# Mutating a minibinder against a Nitrospirota oxidoreductase domain protein

The target was the Gfo/Idh/MocA-like oxidoreductase N-terminal domain-containing protein from a Nitrospirota bacterium.

Target sequence: MADIVKVAIVGCGRTGQPLLKELKKHKYIKVVGVADINEKSPGMQFAKKSRIPATKNFMDLAKKGRNVDMIIDVSGNKKVRDTLKKYYKKTKNTHTIIVHELIVRLIMSMSQRLGKLTKTYHPNIKGI

Starting binder sequence: DKEDQLEFIRELTEAFEKSEGMPPKERAEYAKKDLPKIYEGLRKYSEEAYERLEKKDPKAESKVKAARKAADAFAKYLFEGGDPDELYEALLN

In silico complex, binder last:
């Protein structure tokens, strides 16, 4: 049984880059793709340097299907979550979990090595 | 175990989505009735995190406190009708 959790991230700018960096510290997590409409955002550039597939279209991540365990929405756009829900229902994918950044931070604090939840400030989280 | 973790994450996500927008009293009643497993998971995990860091690395104390504050704030939000702003702040700091 594979112990690797495969994760995709939607929104990889100022808010998503610290999350991506934190996730990469864990050997049990593989980031299989990131998406942001701004290809020049800091998180997208970091993903490219780290050899993580990067795309402008978050639906490219959704099309990976059940190979993704969690797709993390850091976009701050409720339409992204709604679109992902409709797509997974249409394609009958009951495996992939659409996860808010808030829940990921809670889970990382609880399920990963202690002390990994560092202080973060994310001006772009205001709509949570 | 990966499947157990994913199932817990799914339960947390569904609980958050269902409780989002509920008045505080309604949210607490929903959570008490339907989510006792989530409460135990949050409490147990927070206590195990504290014990591990306290025994091994006291300089990480602030990080342990932040992690426990986050877990406690989420539990208060769900089970005690807690203020969503306190949850938000706990998870940003």
């Amino acid at each position: 049984m594979a112990d690797i959790v495969k994760v995709a991230i939607v929104g990889c700018g100022r808010t998503g880059q610290p999350l991506l960096k934190e996730l990469k510290k864990h050997k049990y997590i593989k980031v299989v793709g990131v998406a942001d409409i701004n290809e020049k955002s800091p998180g997208m550039q970091f993903a490219k340097k780290s050899r993580i597939p990067a795309t402008k279209n978050f639906m490219d991540l959704a099309k990976k299907g059940r190979n993704v365990d969690m797709i993390i929405d850091v976009s701050g756009n409720k339409k992204v979550r709604d679109t992902l829900k409709k797509y997974y229902k249409k394609t009958k994918n009951t495996h992939t979990i659409i996860v808010h950044e808030l829940i990921v931070r809670l889970i990382m604090s609880m399920s990963q090595r202690l002390g990994k939840l560092t202080k973060t400030y994310h001006p772009n989280i205001k709509g949570i | 175990d990966k499947e157990d973790q994913l199932e817990f994450i799914r339960e947390l996500t569904e609980a958050f989505e269902k409780s989002e927008g509920m008045p505080p009293k309604e949210r607490a009643e929903y959570a008490k009735k339907d989510l006792p497993k989530i409460y135990e998971g949050l409490r147990k995990y927070s206590e195990e995190a504290y014990e591990r860091l306290e025994k091994k690395d006291p300089k990480a104390e602030s990080k342990v406190k932040a992690a426990r504050k986050a877990a406690d704030a989420f539990a208060k939000y769900l089970f005690e009708g807690g203020d969503p702003d306190e949850l938000y702040e706990a998870l940003l700091n």

Nothing was measured in a laboratory: every structure and every outcome was a computed prediction.

## Round 1: L42->I/R52->A

The binder mutations L42->I/R52->A gave what was predicted to be a far worse binder. In the starting design, which served as the template, L42 and R52 of helix 3 rested against target M110 and L114, respectively. The variant could not be placed reliably. Altered branching at position 42 or truncation at 52 may have uncovered this hydrophobic patch, and the template was kept.

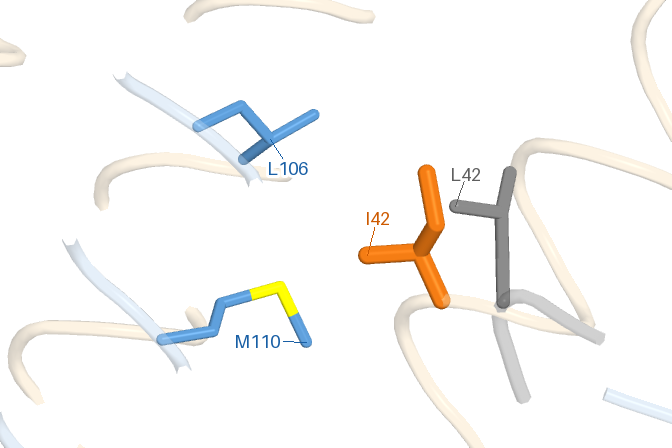
L42->I with target L106 and M110, showing the old side chain in gray, the new in orange and target residues in blue. Each close-up shows one of several predicted models, with close polar atoms joined by dashes; the description keeps to bonds found in a majority of the models.

## Round 2: A28->L/L92->F

Engineered into the template, A28->L/L92->F greatly loosened predicted binding. Neither original residue had a steady target contact, and no dependable complex emerged, so contacts did not explain the loss. The pair was dropped.

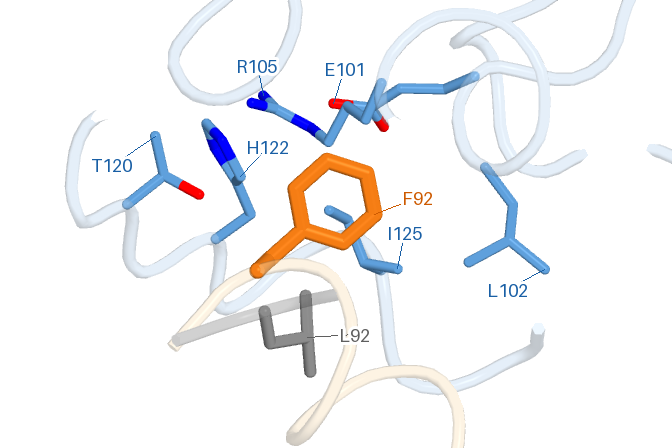
L92->F laid onto the earlier design's pose, with target E101, L102 and R105.

## Round 3: K63->S/L92->W

The K63->S/L92->W variant was expected to bind on par with the template. Both positions had lacked steady contacts. Now S63 hydrogen-bonded to target R113, and W92 lay against target L102 and R105, while binder L12 lost target I107. The added contacts brought no net benefit, and the template stayed.

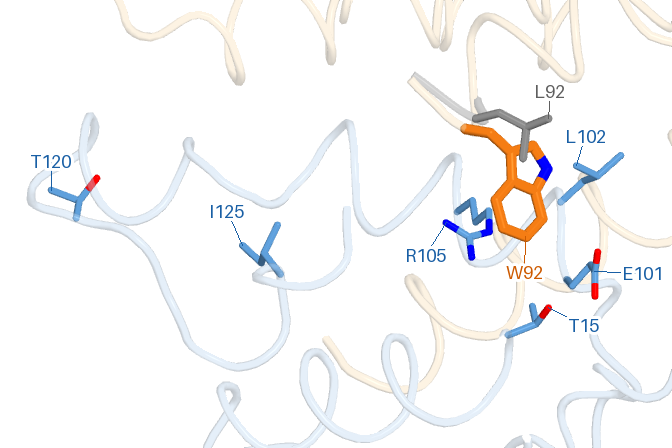
L92->W with target E101, L102 and R105.

## Round 4: A67->I/L91->M

Carrying A67->I/L91->M, the binder was predicted to attach less firmly. A67 had grazed target S109, and L91 had leaned on target L102. The variant's position was uncertain, but isoleucine may have crowded the interface, or flexible methionine may have fitted less snugly than leucine. Neither was retained.

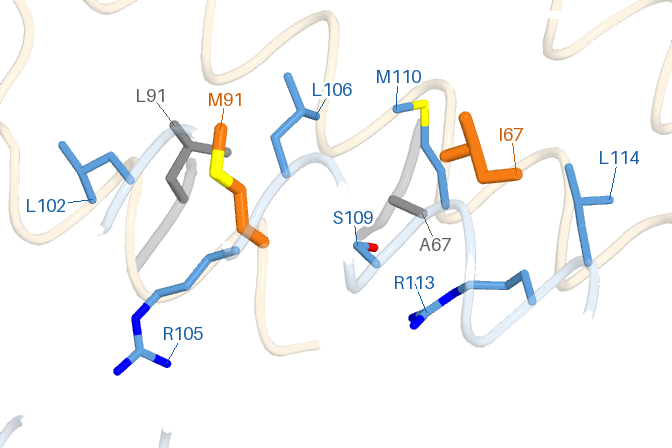
A67->I/L91->M with target L102, L106, S109 and M110.

## Round 5: E17->W/Y45->F

After E17->W/Y45->F, the modelled interface was plausibly more stable. E17 had formed salt bridges with target R81 and K85; W17 instead lay against target R81 and H100 and hydrogen-bonded to the backbone of target I98. F45 gave up tyrosine's hydrogen bond to the target M110 backbone but still touched that residue, and exchanged target S111 for R113.

Binder T13 also gained contacts with target V99 and I103 and a hydrogen bond to the target H100 backbone. Tryptophan, a broad ring with a hydrogen-bond donor, may have seated helix 1 better, although neither mutation was tested alone. This variant became the template.

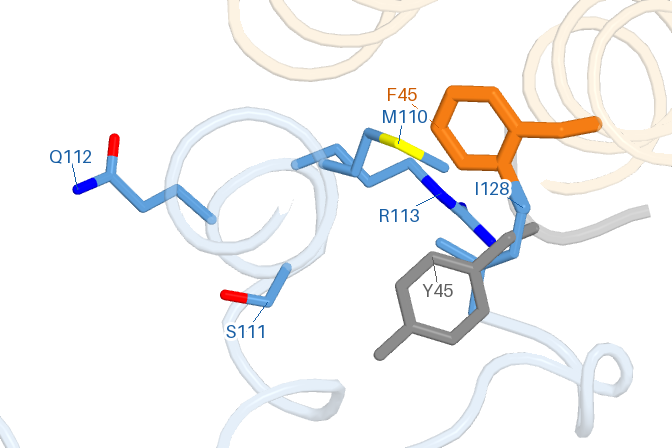
Y45->F with target M110, S111 and R113.

## Round 6: L53->K/L87->V

The L53->K/L87->V variant showed sharply reduced binding in the prediction. L53 had made no steady target contact, and L87 had only brushed target L102. With no reliable complex to inspect, one possibility was that losing these leucines disturbed the binder's own packing. Both mutations were discarded.

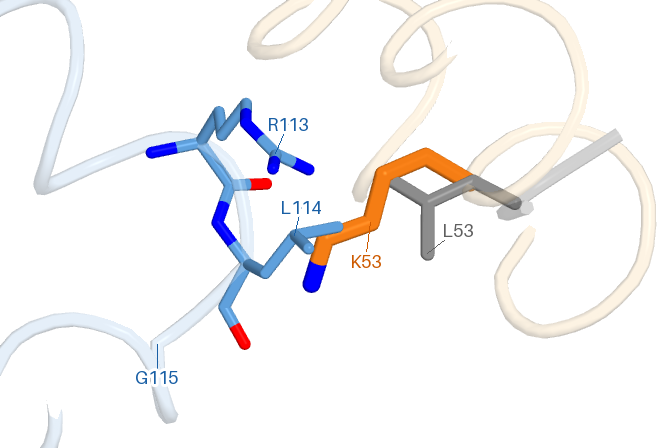
L53->K laid onto the earlier design's pose, with target R113, L114 and G115.

## Round 7: T13->L/K63->Y

T13->L/K63->Y was computed to be, in all likelihood, a much worse binder. T13 had bonded to the target H100 backbone while touching target V99 and I103, and K63 had met target R113. The variant found no convincing placement. Leucine is larger than threonine and its side chain cannot hydrogen-bond, a possible cause, though Y63 could also have contributed. The template stood.

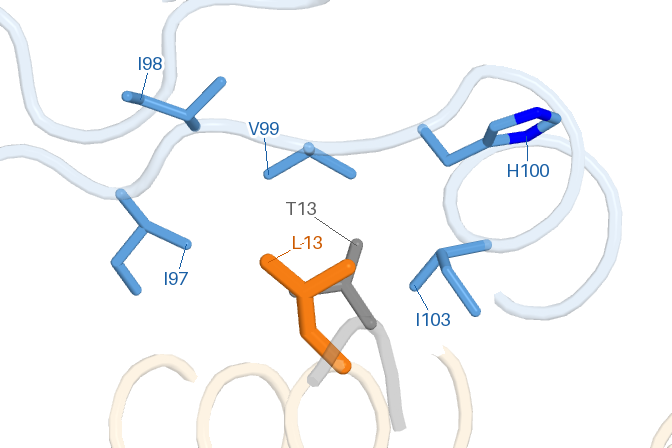
T13->L with target V99, H100 and I103.

## Round 8: K2->Y/F45->I

Introduced into the template, K2->Y/F45->I loosened modelled binding. Y2 hydrogen-bonded to target D69 but lacked lysine's salt bridge to it and its bond to the target I4 backbone. I45 kept target M110 and traded target R113 for Y121. The binder shifted, and its L42 lost target M110. Removing either the charge or the ring could have been responsible, and the pair was rejected.

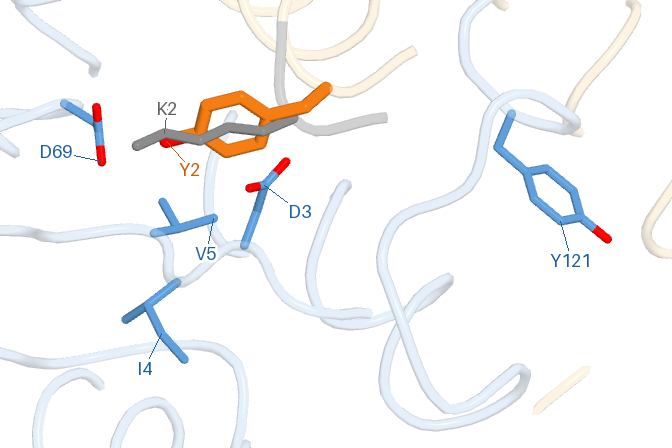
K2->Y with target D3, I4 and D69.

## Round 9: Q5->R/F74->V

The Q5->R/F74->V variant was expected to bind more weakly than the template. Position 5 had no steady contact before or after. F74 had spanned target I103 and L106, whereas V74 reached only L106. The binder moved, and its F8 lost target I107 and H122. Valine was perhaps too short for this nonpolar surface, though its effect was not isolated. The template was unchanged.

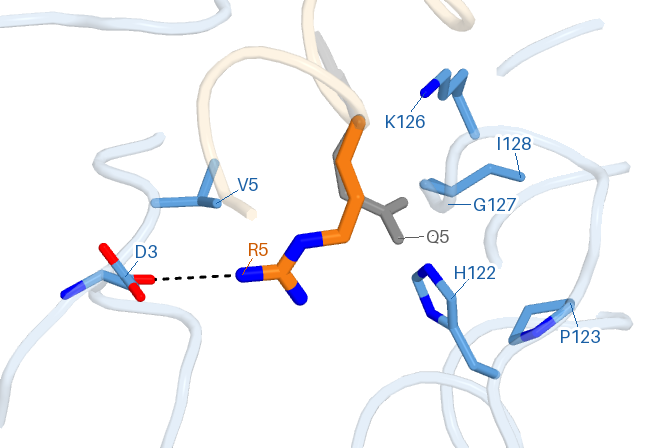
Q5->R with target D3, V5, H122 and K126.

## Round 10: L53->M/L91->Q

With L53->M/L91->Q, the binder was predicted to hold the target less firmly. Position 53 still had no steady contact. L91 had covered target L102 and L106, but in the shifted complex Q91 touched target R105 instead. A polar amide presumably suited the two leucines poorly. Neither mutation was kept.

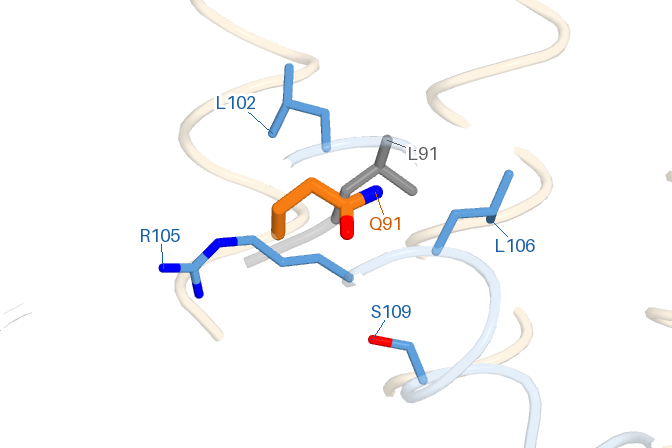
L91->Q with target L102, R105 and L106.

## Round 11: R52->Q/L91->Y

The computed interface after R52->Q/L91->Y was plausibly less stable. Q52 removed a positive charge near target K116 and lightly touched target L117, while Y91 preserved the contacts with target L102 and L106. The binder shifted, but these reasonable-looking contacts left the decline unexplained. The template remained.

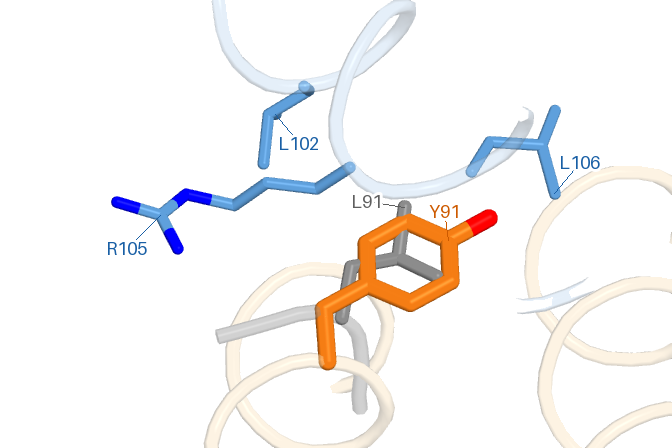
L91->Y with target L102, R105 and L106.

## Round 12: A70->V/L91->R

The A70->V/L91->R variant showed reduced predicted binding. A70 had skimmed target L106 and S109, and V70 pressed on L106. R91, however, left target L102 and L106 and sat near target R105 as the binder shifted. Exchanging hydrophobic packing for repulsion between like charges was a likely cost, and the pair was set aside.

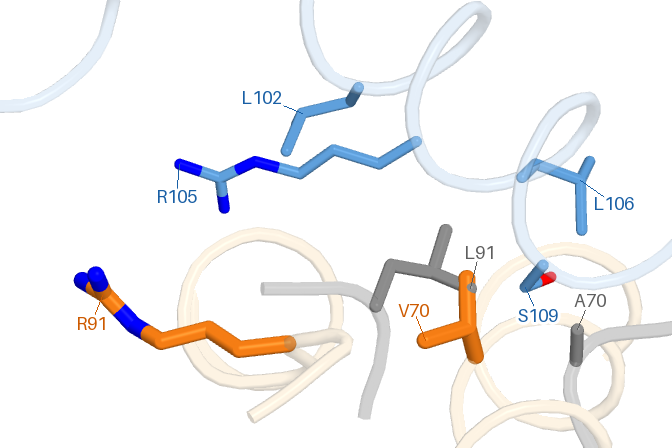
A70->V/L91->R with target L102, R105, L106 and S109.

## Round 13: T13->N/L92->F

T13->N/L92->F was, by prediction, probably a better binder. N13 kept threonine's contacts and added a hydrogen bond to the target I98 backbone. An amide can both donate and accept hydrogen bonds, which may suit this exposed main chain. L92 had touched only target R105, while F92 also reached target E101 and L102. Binder F74 gained target L102, although helix 1 lost some packing.

L92->F had also appeared in round 2, so that loss may have reflected A28->L or the earlier template. Here the two contributions could not be separated, and both mutations entered the template.

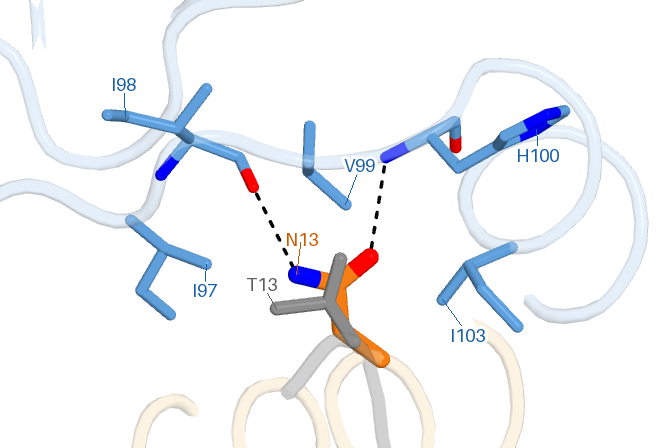
T13->N with target I98, V99, H100 and I103.

## Round 14: D1->S/A75->I

Built into the template, D1->S/A75->I preserved predicted binding. Position 1 swapped a glancing contact with target D3 for one with target T118, and position 75 had no steady partner either way. Both seemed peripheral, and neither mutation was adopted.

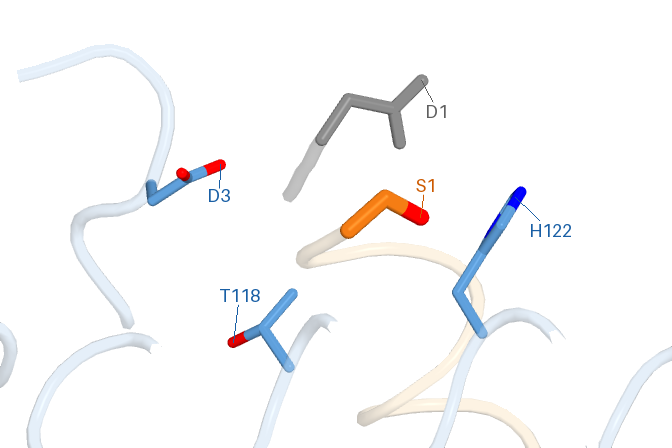
D1->S with target D3, T118 and H122.

## Round 15: K37->A/R52->A

The K37->A/R52->A variant was expected to bind far more weakly than the template. Neither original residue had a steady target contact there. The A37 backbone hydrogen-bonded to target Y121, A52 grazed target R113, and binder A71 lost target M110. These small changes hardly explained so large a drop. The template was retained.

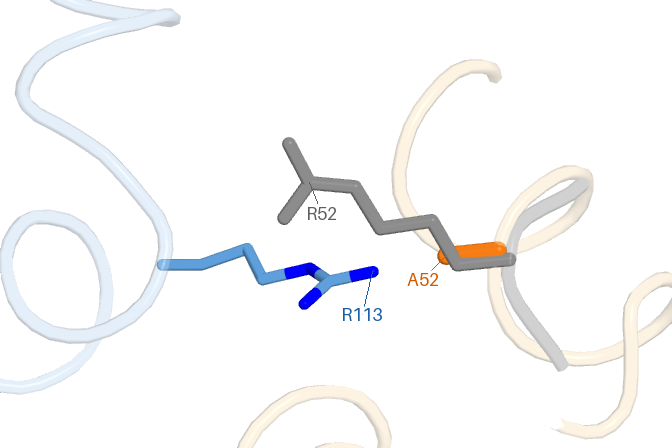
R52->A with target R113, the old binder laid onto the new pose.

## Round 16: A49->N/A67->V

Carrying A49->N/A67->V, the binder was predicted to attach much less firmly. Position 49 made no steady contact in either form, and V67 touched target M110 as alanine had. Binder K2 and L6 gained packing, but N13 lost target I103 and A71 lost target M110. As in round 4, a branched residue at 67 may have been too bulky, though N49 could have mattered too. The pair was dropped.

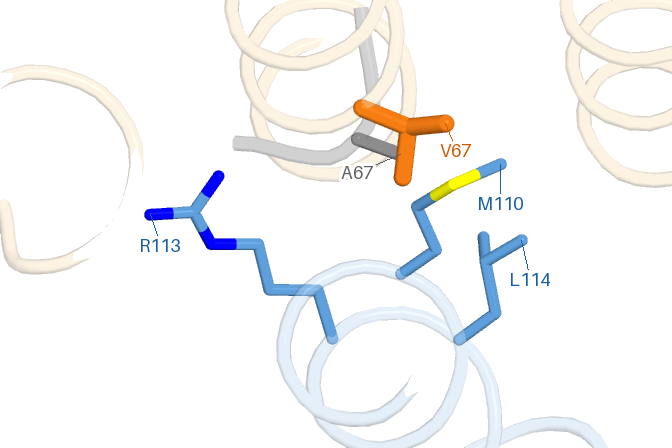
A67->V with target M110, R113 and L114, the old binder laid onto the new pose.

## The final design and what the target favored

The best design came from round 13 and carried T13->N/E17->W/Y45->F/L92->F. It was predicted to bind far better than the starting design, with moderate confidence in its modelled interface.

Final binder sequence: DKEDQLEFIRELNEAFWKSEGMPPKERAEYAKKDLPKIYEGLRKFSEEAYERLEKKDPKAESKVKAARKAADAFAKYLFEGGDPDELYEALFN

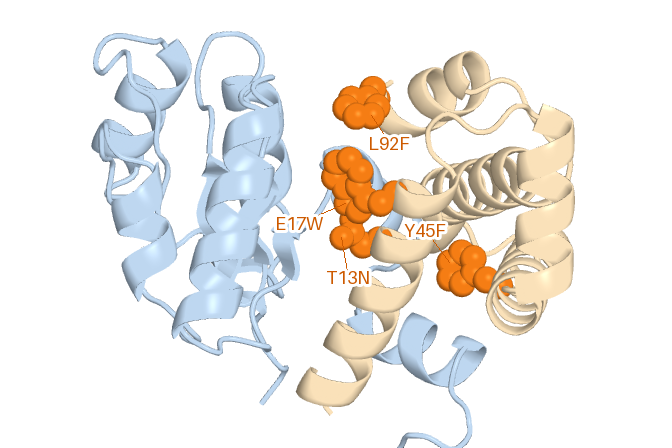
The final complex, with the target pale blue, the binder pale orange and side chains that differ from the start as orange spheres.

On binder helix 1, the predictions favored a lysine at 2 beside target D69, an arginine at 10 bonding to the backbone of target T94 and H95, and a small polar residue at 13 for the backbone of target I98 and H100. Nonpolar L6, I9, L12 and F16 covered the surface around target I97 and I103, and a large aromatic at 17 lay against target R81 and H100.

Elsewhere they favored hydrophobic cover for the target's helix. Binder L42, F45 and the small A67 and A71 surrounded target M110, while binder F74, L91 and F92 covered the patch around target L102 and L106.

Because mutations came in pairs, the cautions remained inferences. The predictions disfavored replacing binder L91, where methionine, glutamine, tyrosine and arginine all accompanied losses. They also argued against enlarging A67, shrinking F74, putting leucine at 13, and replacing R52 or L53, even where those residues had no steady contact with the target.